Substitutions in an antibody Fv directed at a DUF370 protein

The target is a DUF370 domain-containing protein from a Bacillota bacterium, possibly a single domain of a longer chain. Its sequence is: MFLHLGGSTIIPAEEVIMILDLKSARQSKITMELISLLEAEGMIAEASPGVHKSLTITDDKAYLSPISSVTLKNRLHFWLGSEKEG

The binder is an antibody Fv, each chain numbered sequentially rather than by an antibody scheme. Its starting sequences are: VH: EVQLVESGGGLVQPGRSLRLSCTTSGFILGYFDISWFRQAPGKGLEWVGFIRSKKRGGTAEYAAFVKGRFTISRDDSRSIAYLQMTSLKPEDTAVYYCSRLDLVFYAFLYWGQGTLVTVSS VL: DILMTQTPLSLSVTPGQPASISCKSSQSLLNSNGTNILYWYLQKPGQSPQLLIYEGSDRFSGVPERFSGSGSGTDFTLKIRRVEAEDVGVYYCMQLYQNPPTFGQGTKVEIK

Structure prediction before any mutation:
């Protein structure tokens, strides 16, 4: 089960901890302090270069994606529903 | 805190060389591209070039007007990027800035104070 | 290269009056995900550039609400609702839609 984040970036869906909307995250001082620390330590990766709409947090890295958080959450909900049968 | 500090500017004669340093702190330089900009006295900002992070190949690109005379390099272990300028001309007189792109805002947020290079006889 | 054209190049404004600066690009700066990759910077006298507006219209942290950006594609506007003495300096639009990054010529704002 994989979540496609844009470009050639795919991750195991089960590793996703949360998906943030970047516009909202930029307005939160506490959230941006955490994100800035992660960025400075090289723990943020771009799914593709450029302007992004979402940040997907996993237990390993955080991923900037041009795909909206709503779209990614919908894709994740579909995959989690499919796993109920396993 | 992210910081960039330019140094190495000064008065040099035309045709000579000068190396500028961009000393960085508050982030791991090896993960980031570094850009150089300049601003002639009383004039606007222009991009000089940049050097890619090691992960992106470590290669540099330059504006057309300086290609062949300037070289951008990096020493990630020392957290320093360099702008080596050769064959300097009076029109290279400017304040030189280094800057780092912020990935979340996708914007040049982090600028040094600049270092003045004056090329004159 | 994307040409960025600012008008006017100079403004002399009475304190408390509005100011408006136009930036036009030689090609669209609108990304496929609906974002304009257009920025406004202020350079105060003796200082390095500081970001005011990103994505064409979003104010950066700490930027006063009197600053607003608008426009899309090739036509962008920065407005200052009531100019204050601290707003003096040179305003630049800039694009990161493609390399090389390019700036407008700058608009010098002065208090008269």

The site spans helices, strands and loops of the target. Initially, heavy CDR-H1 lies along target residues 39 to 42, CDR-H3 reaches Leu22, Arg26, Met32, Glu39, Glu46 and Val51, and the light chain meets Arg26, Val51 and Lys53. All structures are modelled, and every verdict on binding is a prediction drawn from them rather than a measurement. Each round is compared with the reference, the best design up to that point.

Round 1. Should light Ile37 be changed to Trp, predicted recognition of the target will deteriorate sharply. This CDR-L1 isoleucine rests against target Val51, and the tryptophan covers both Val51 and Gly50. Broader contact brings no benefit, perhaps because the rigid indole is too bulky beside this loop.

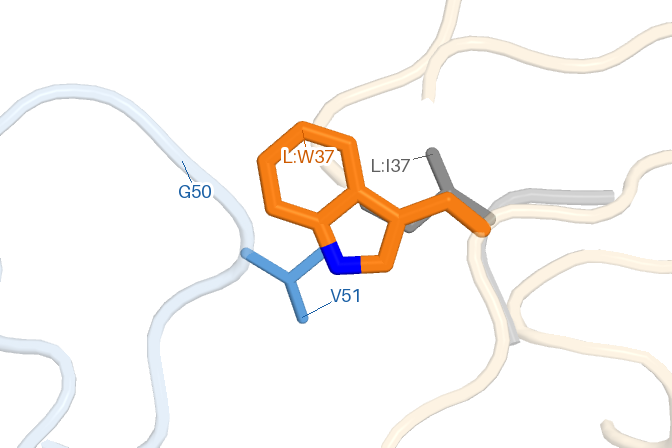
Light Ile37 to Trp beside target Gly50 and Val51, with the old side chain in gray, the new in orange and the target's residues in blue. Here and below, any dashes link polar atoms that lie close in one sampled model; the description keeps to bonds found in a majority of the models.

Round 2. The modelled consequence of light Thr35 to Lys is weakened binding. Either CDR-L1 side chain touches target Val51, but the neighbouring light Asn33 loses its backbone hydrogen bond to target Lys53. An added positive charge near that lysine may be unwelcome.

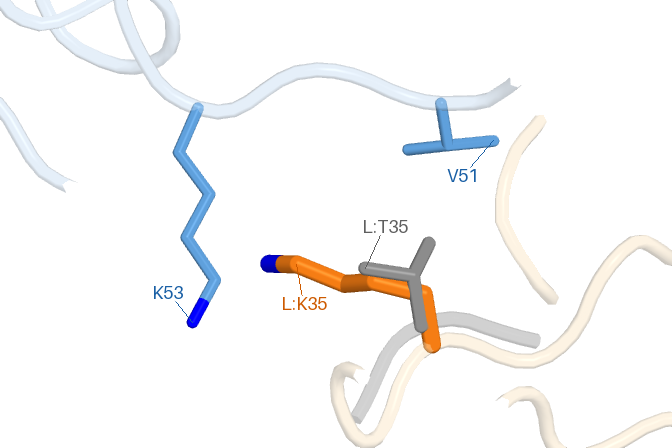
Light Thr35 to Lys, with target Val51 and Lys53.

Round 3. If heavy Leu103 to Val, Val104 to Ile and Phe105 to Ile are made together with light Tyr54 to Lys, the binder is expected to bind far worse. In the reference, the CDR-H3 residues cover target Leu22, Arg26, Met32, Glu39 and Glu46, while framework Tyr54 leans on Arg26. The variant cannot be placed reliably. Losing aromatic surface and bringing lysine toward arginine are plausible causes, but neither is isolated.

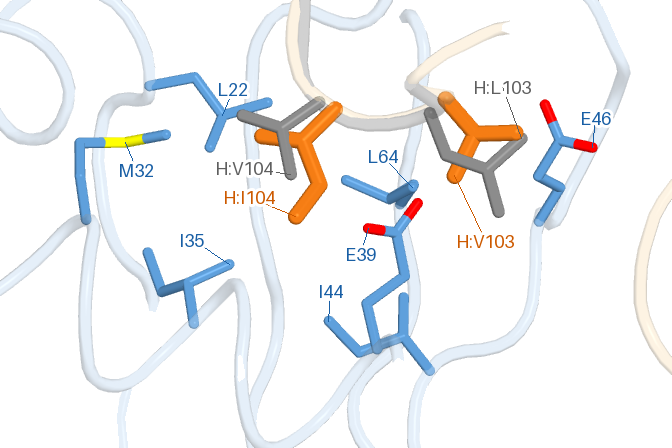
Heavy Val104 to Ile and Leu103 to Val, with target Leu22, Met32, Ile35, Glu39, Ile44, Glu46 and Leu64.

Round 4. Carrying light Asp58 to Asn, the binder is predicted to attach less firmly. The CDR-L2 aspartate only grazes target Lys23, and asparagine makes no consistent contact. Heavy Leu103 gains target Leu64, but CDR-H1 loses contacts with Ala40 and Glu41. The negative charge may help orient the Fv through attraction to Lys23.

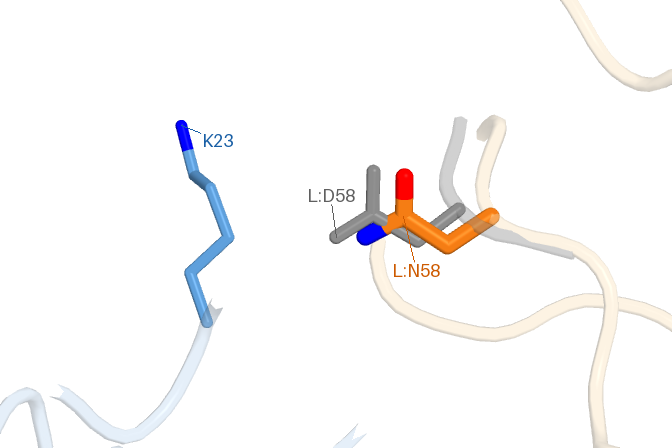
Light Asp58 to Asn, with target Lys23.

Round 5. Introducing heavy Phe105 to Tyr keeps the computed affinity about level. Both rings lie against target Arg26 and Met32, suggesting that the aromatic face does the work and the hydroxyl adds little. Phenylalanine stays.

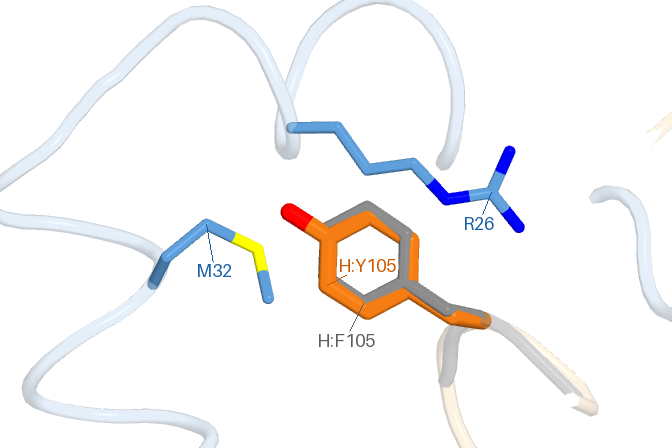
Heavy Phe105 to Tyr, with target Arg26 and Met32.

Round 6. Should heavy Asp102 become Phe, predicted recognition will continue essentially unaltered. The CDR-H3 aspartate sits close to the like charge of target Glu39. Phenylalanine removes that pairing and touches Met32, Ser36 and Glu39, while heavy Val104 gains target Ile35. The contacts do not explain why these apparent gains yield nothing, and the reference remains the starting design.

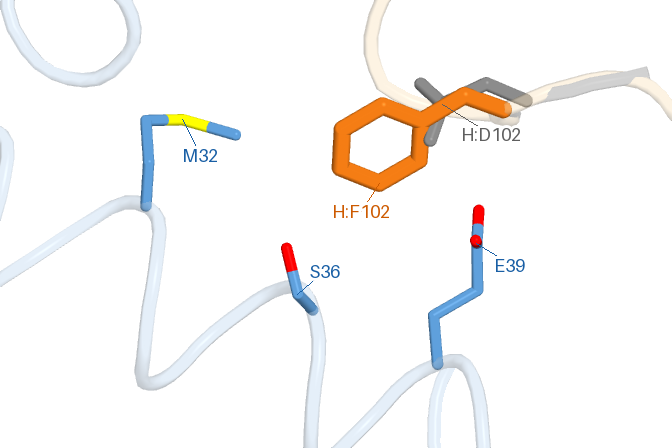
Heavy Asp102 to Phe, with target Met32, Ser36 and Glu39.

Round 7. The predicted consequence of light Asn33 to Gln is strengthened binding. Asparagine lies against target Lys53 and forms a backbone hydrogen bond with it, whereas the longer glutamine merely brushes Val51, Lys53 and Pro66. Heavy Tyr31, heavy Leu103 and light Thr35 also lose contacts, so the visible interactions do not account for the improvement. This variant becomes the reference.

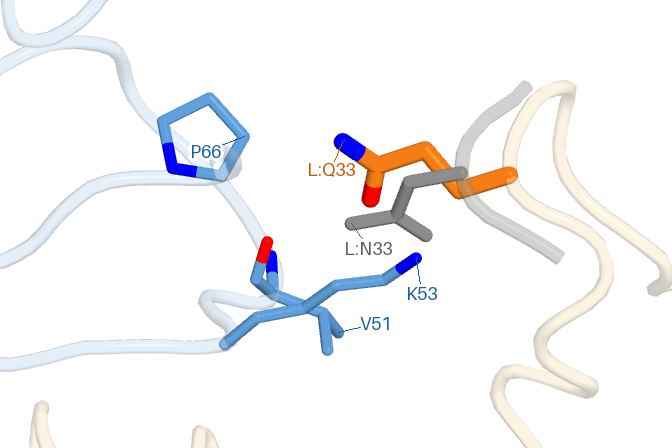
Light Asn33 to Gln, with target Val51, Lys53 and Pro66.

Round 8. If heavy Gly26 to Tyr, Tyr31 to Leu and Asp102 to Glu are combined with light Glu55 to Arg, the binder is expected to bind much worse. Beforehand, the heavy residues lie near target Ala40, Gly42 and Glu39 respectively, and light Glu55 forms a salt bridge with target Arg26. Afterwards no dependable arrangement emerges. Turning that bridge into repulsion is a likely contributor, although the other substitutions may share responsibility.

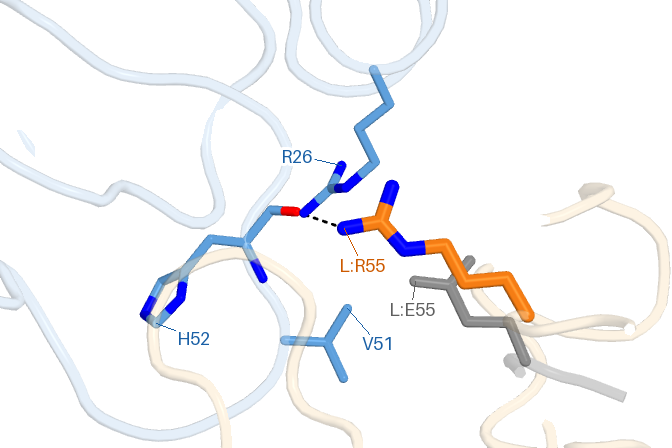
Light Glu55 to Arg, with target Arg26, Val51 and His52.

Round 9. Carrying heavy Asp102 to Asn with light Tyr54 to Trp, Glu55 to Thr and Ser61 to Gln, the binder is predicted to attach about as firmly. Asn102 replaces the like-charge pairing with a hydrogen bond to target Glu39, and Trp54 keeps a ring against target Arg26. Thr55 gives up the salt bridge and touches target Val51, while Gln61 bonds to the backbone of Arg26, which serine only skims. The heavy chain also gains contacts along target residues 39 to 41. Gains and losses may cancel, and the set is not retained.

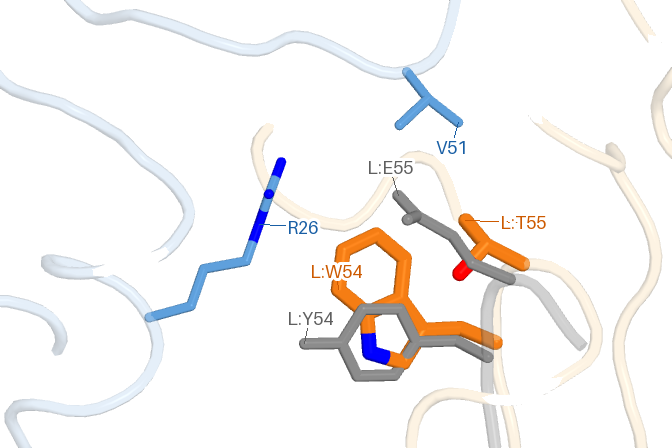
Light Tyr54 to Trp and Glu55 to Thr, with target Arg26 and Val51.

Round 10. Introducing heavy Ile28 to Val leaves the modelled affinity much the same. The smaller CDR-H1 residue keeps contact with target Glu41 and adds a hydrogen bond between its backbone and that of Ala40. Light Gln33 and Thr35 engage target Lys53 and Val51, to no net effect. Isoleucine's extra carbon seems dispensable, but the reference stands.

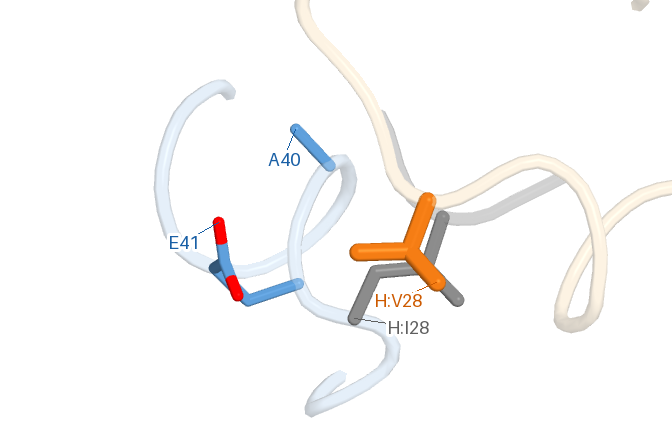
Heavy Ile28 to Val, with target Ala40 and Glu41.

Round 11. Should heavy Phe32 be changed to Tyr, predicted recognition will improve. The CDR-H1 ring remains against target Glu39 and now also hydrogen bonds to it. A hydroxyl suits a carboxylate partner, which probably explains the gain. Tyr32 joins light Gln33 in the reference.

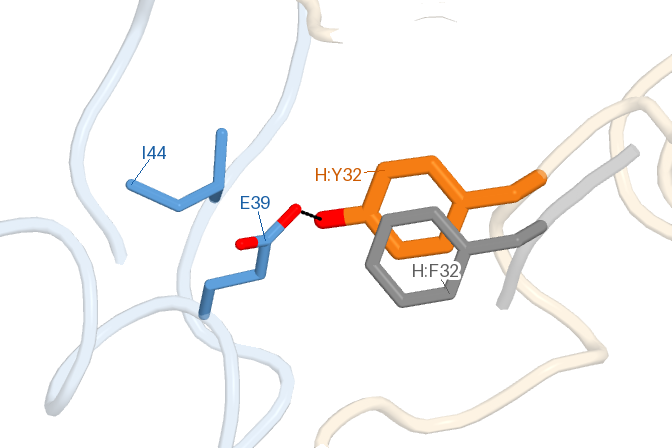
Heavy Phe32 to Tyr, with target Glu39 and Ile44.

Round 12. The computed consequence of heavy Tyr31 to Asp is broadly preserved binding. Tyrosine rests on target Gly42, which aspartate scarcely reaches, so this ring appears to contribute little. The reference is unchanged.

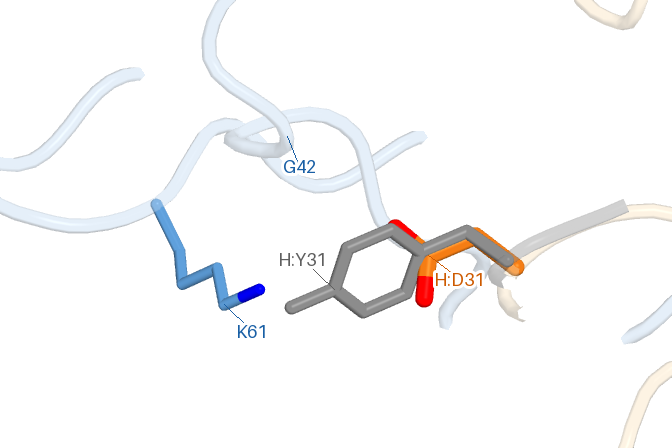
Heavy Tyr31 to Asp, with target Gly42 and Lys61.

Round 13. If heavy Ile28 to Val, Tyr31 to Asp and Leu103 to Trp are made with light Ile37 to Leu, the binder is expected to bind better. Where Leu103 touches target Glu46 and Leu64, tryptophan also spreads over Ile44 and Ala45, and heavy Val104 gains target Leu22. Val28 keeps contact with target Gly42, Asp31 only skims it, and light Leu37 stays on target Val51. Since Val28 and Asp31 each made little difference alone, the indole's coverage of these strands is an attractive explanation, though it cannot be separated from Leu37 or a combined effect. All four substitutions are carried forward.

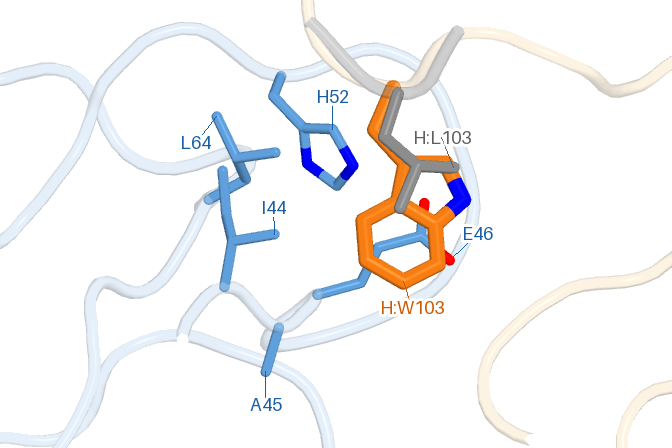
Heavy Leu103 to Trp, with target Ile44, Ala45, Glu46, His52 and Leu64.

Round 14. Carrying heavy Phe27 to Gly, Val28 to Ile and Tyr32 to His with light Tyr54 to Arg, the binder is predicted to attach far less firmly. Gly27 loses a marginal contact with target Glu39 and Ala40, and Ile28 only brushes target residues 39 to 42. His32 keeps the hydrogen bond to Glu39 without tyrosine's close fit. Arg54 sets a positive charge against target Arg26, and light Glu55 loses its salt bridge there. Heavy Trp103 gains a backbone hydrogen bond to target His52, but heavy Val104 leaves Leu22 and Ile35. Charge repulsion and a loosened CDR-H1 could both contribute.

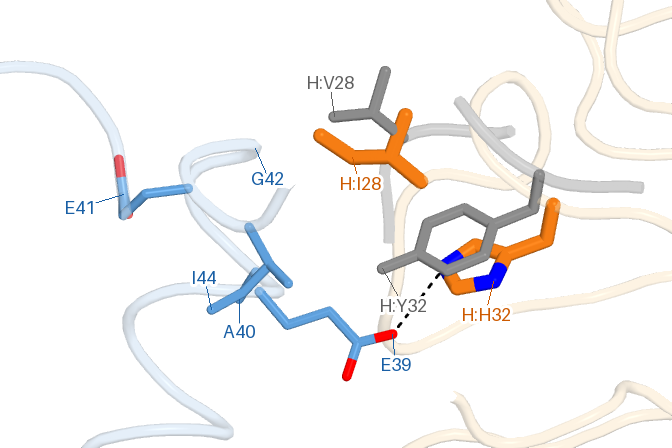
Heavy Val28 to Ile and Tyr32 to His, with target Glu39, Ala40, Glu41, Gly42 and Ile44.

Round 15. Introducing heavy Val28 to Ile, Trp103 to Arg and Val104 to Leu with light Gln33 to Asn greatly lowers the predicted affinity. Arg103 bonds to the backbone of target Ile44 and touches Glu46, but surrenders the indole's wider coverage. Leu104 keeps target Met32, Ile35, Leu64 and its backbone bond to Arg26, yet loses Leu22. Ile28 stays on target Gly42, and Asn33 recovers its bond to target Lys53 while undoing the favourable substitution of round 7. Reduced nonpolar contact probably adds to that reversal.

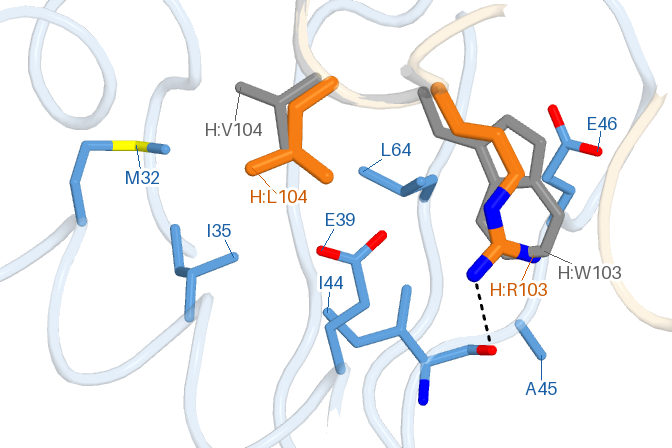
Heavy Val104 to Leu and Trp103 to Arg, with target Met32, Ile35, Glu39, Ile44, Ala45, Glu46 and Leu64.

The best design overall is that of round 13, with heavy Val28, Asp31, Tyr32 and Trp103 and light Gln33 and Leu37. Its interface is confidently modelled, and its predicted binding far exceeds that of the start. Its sequences are: VH: EVQLVESGGGLVQPGRSLRLSCTTSGFVLGDYDISWFRQAPGKGLEWVGFIRSKKRGGTAEYAAFVKGRFTISRDDSRSIAYLQMTSLKPEDTAVYYCSRLDWVFYAFLYWGQGTLVTVSS VL: DILMTQTPLSLSVTPGQPASISCKSSQSLLNSQGTNLLYWYLQKPGQSPQLLIYEGSDRFSGVPERFSGSGSGTDFTLKIRRVEAEDVGVYYCMQLYQNPPTFGQGTKVEIK

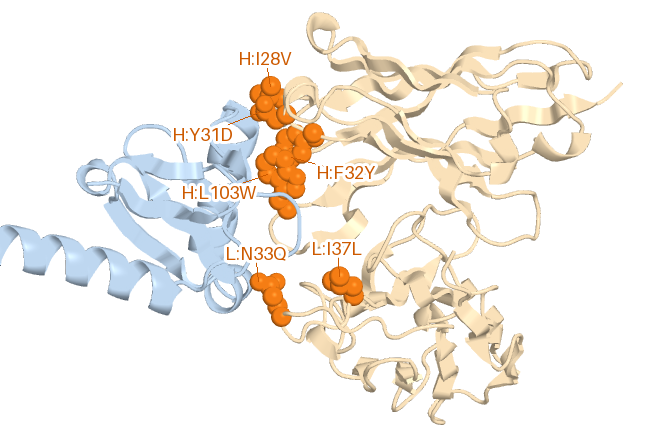
The whole final complex, with the target in pale blue, the binder in pale orange and the side chains that differ from the start as orange spheres.

For this target, the predictions favor a largely nonpolar CDR-H3 tip: a broad aromatic at heavy 103 over target Ile44 to Glu46 and Leu64, valine at 104 among Leu22, Met32 and Ile35, and Phe or Tyr at 105 against Arg26 and Met32. The preferences at 103 and 104 rest on combined substitutions. Target Glu39 is well served by heavy Tyr32 alongside the salt bridge from heavy Arg100, while heavy 28, 31 and 102 tolerate some variation.

On the light chain, the predictions favor glutamine at 33, a medium aliphatic residue at 37 against target Val51, and an aromatic at 54 against Arg26. Light Glu55 and Asp58 finally form salt bridges with target Arg26 and Lys23, although the former can be traded for other contacts. The models argue against tryptophan at light 37, lysine at light 35 and asparagine at light 58. Positive charge at light 54 or 55 also looks best avoided, since every combination containing it fares far worse.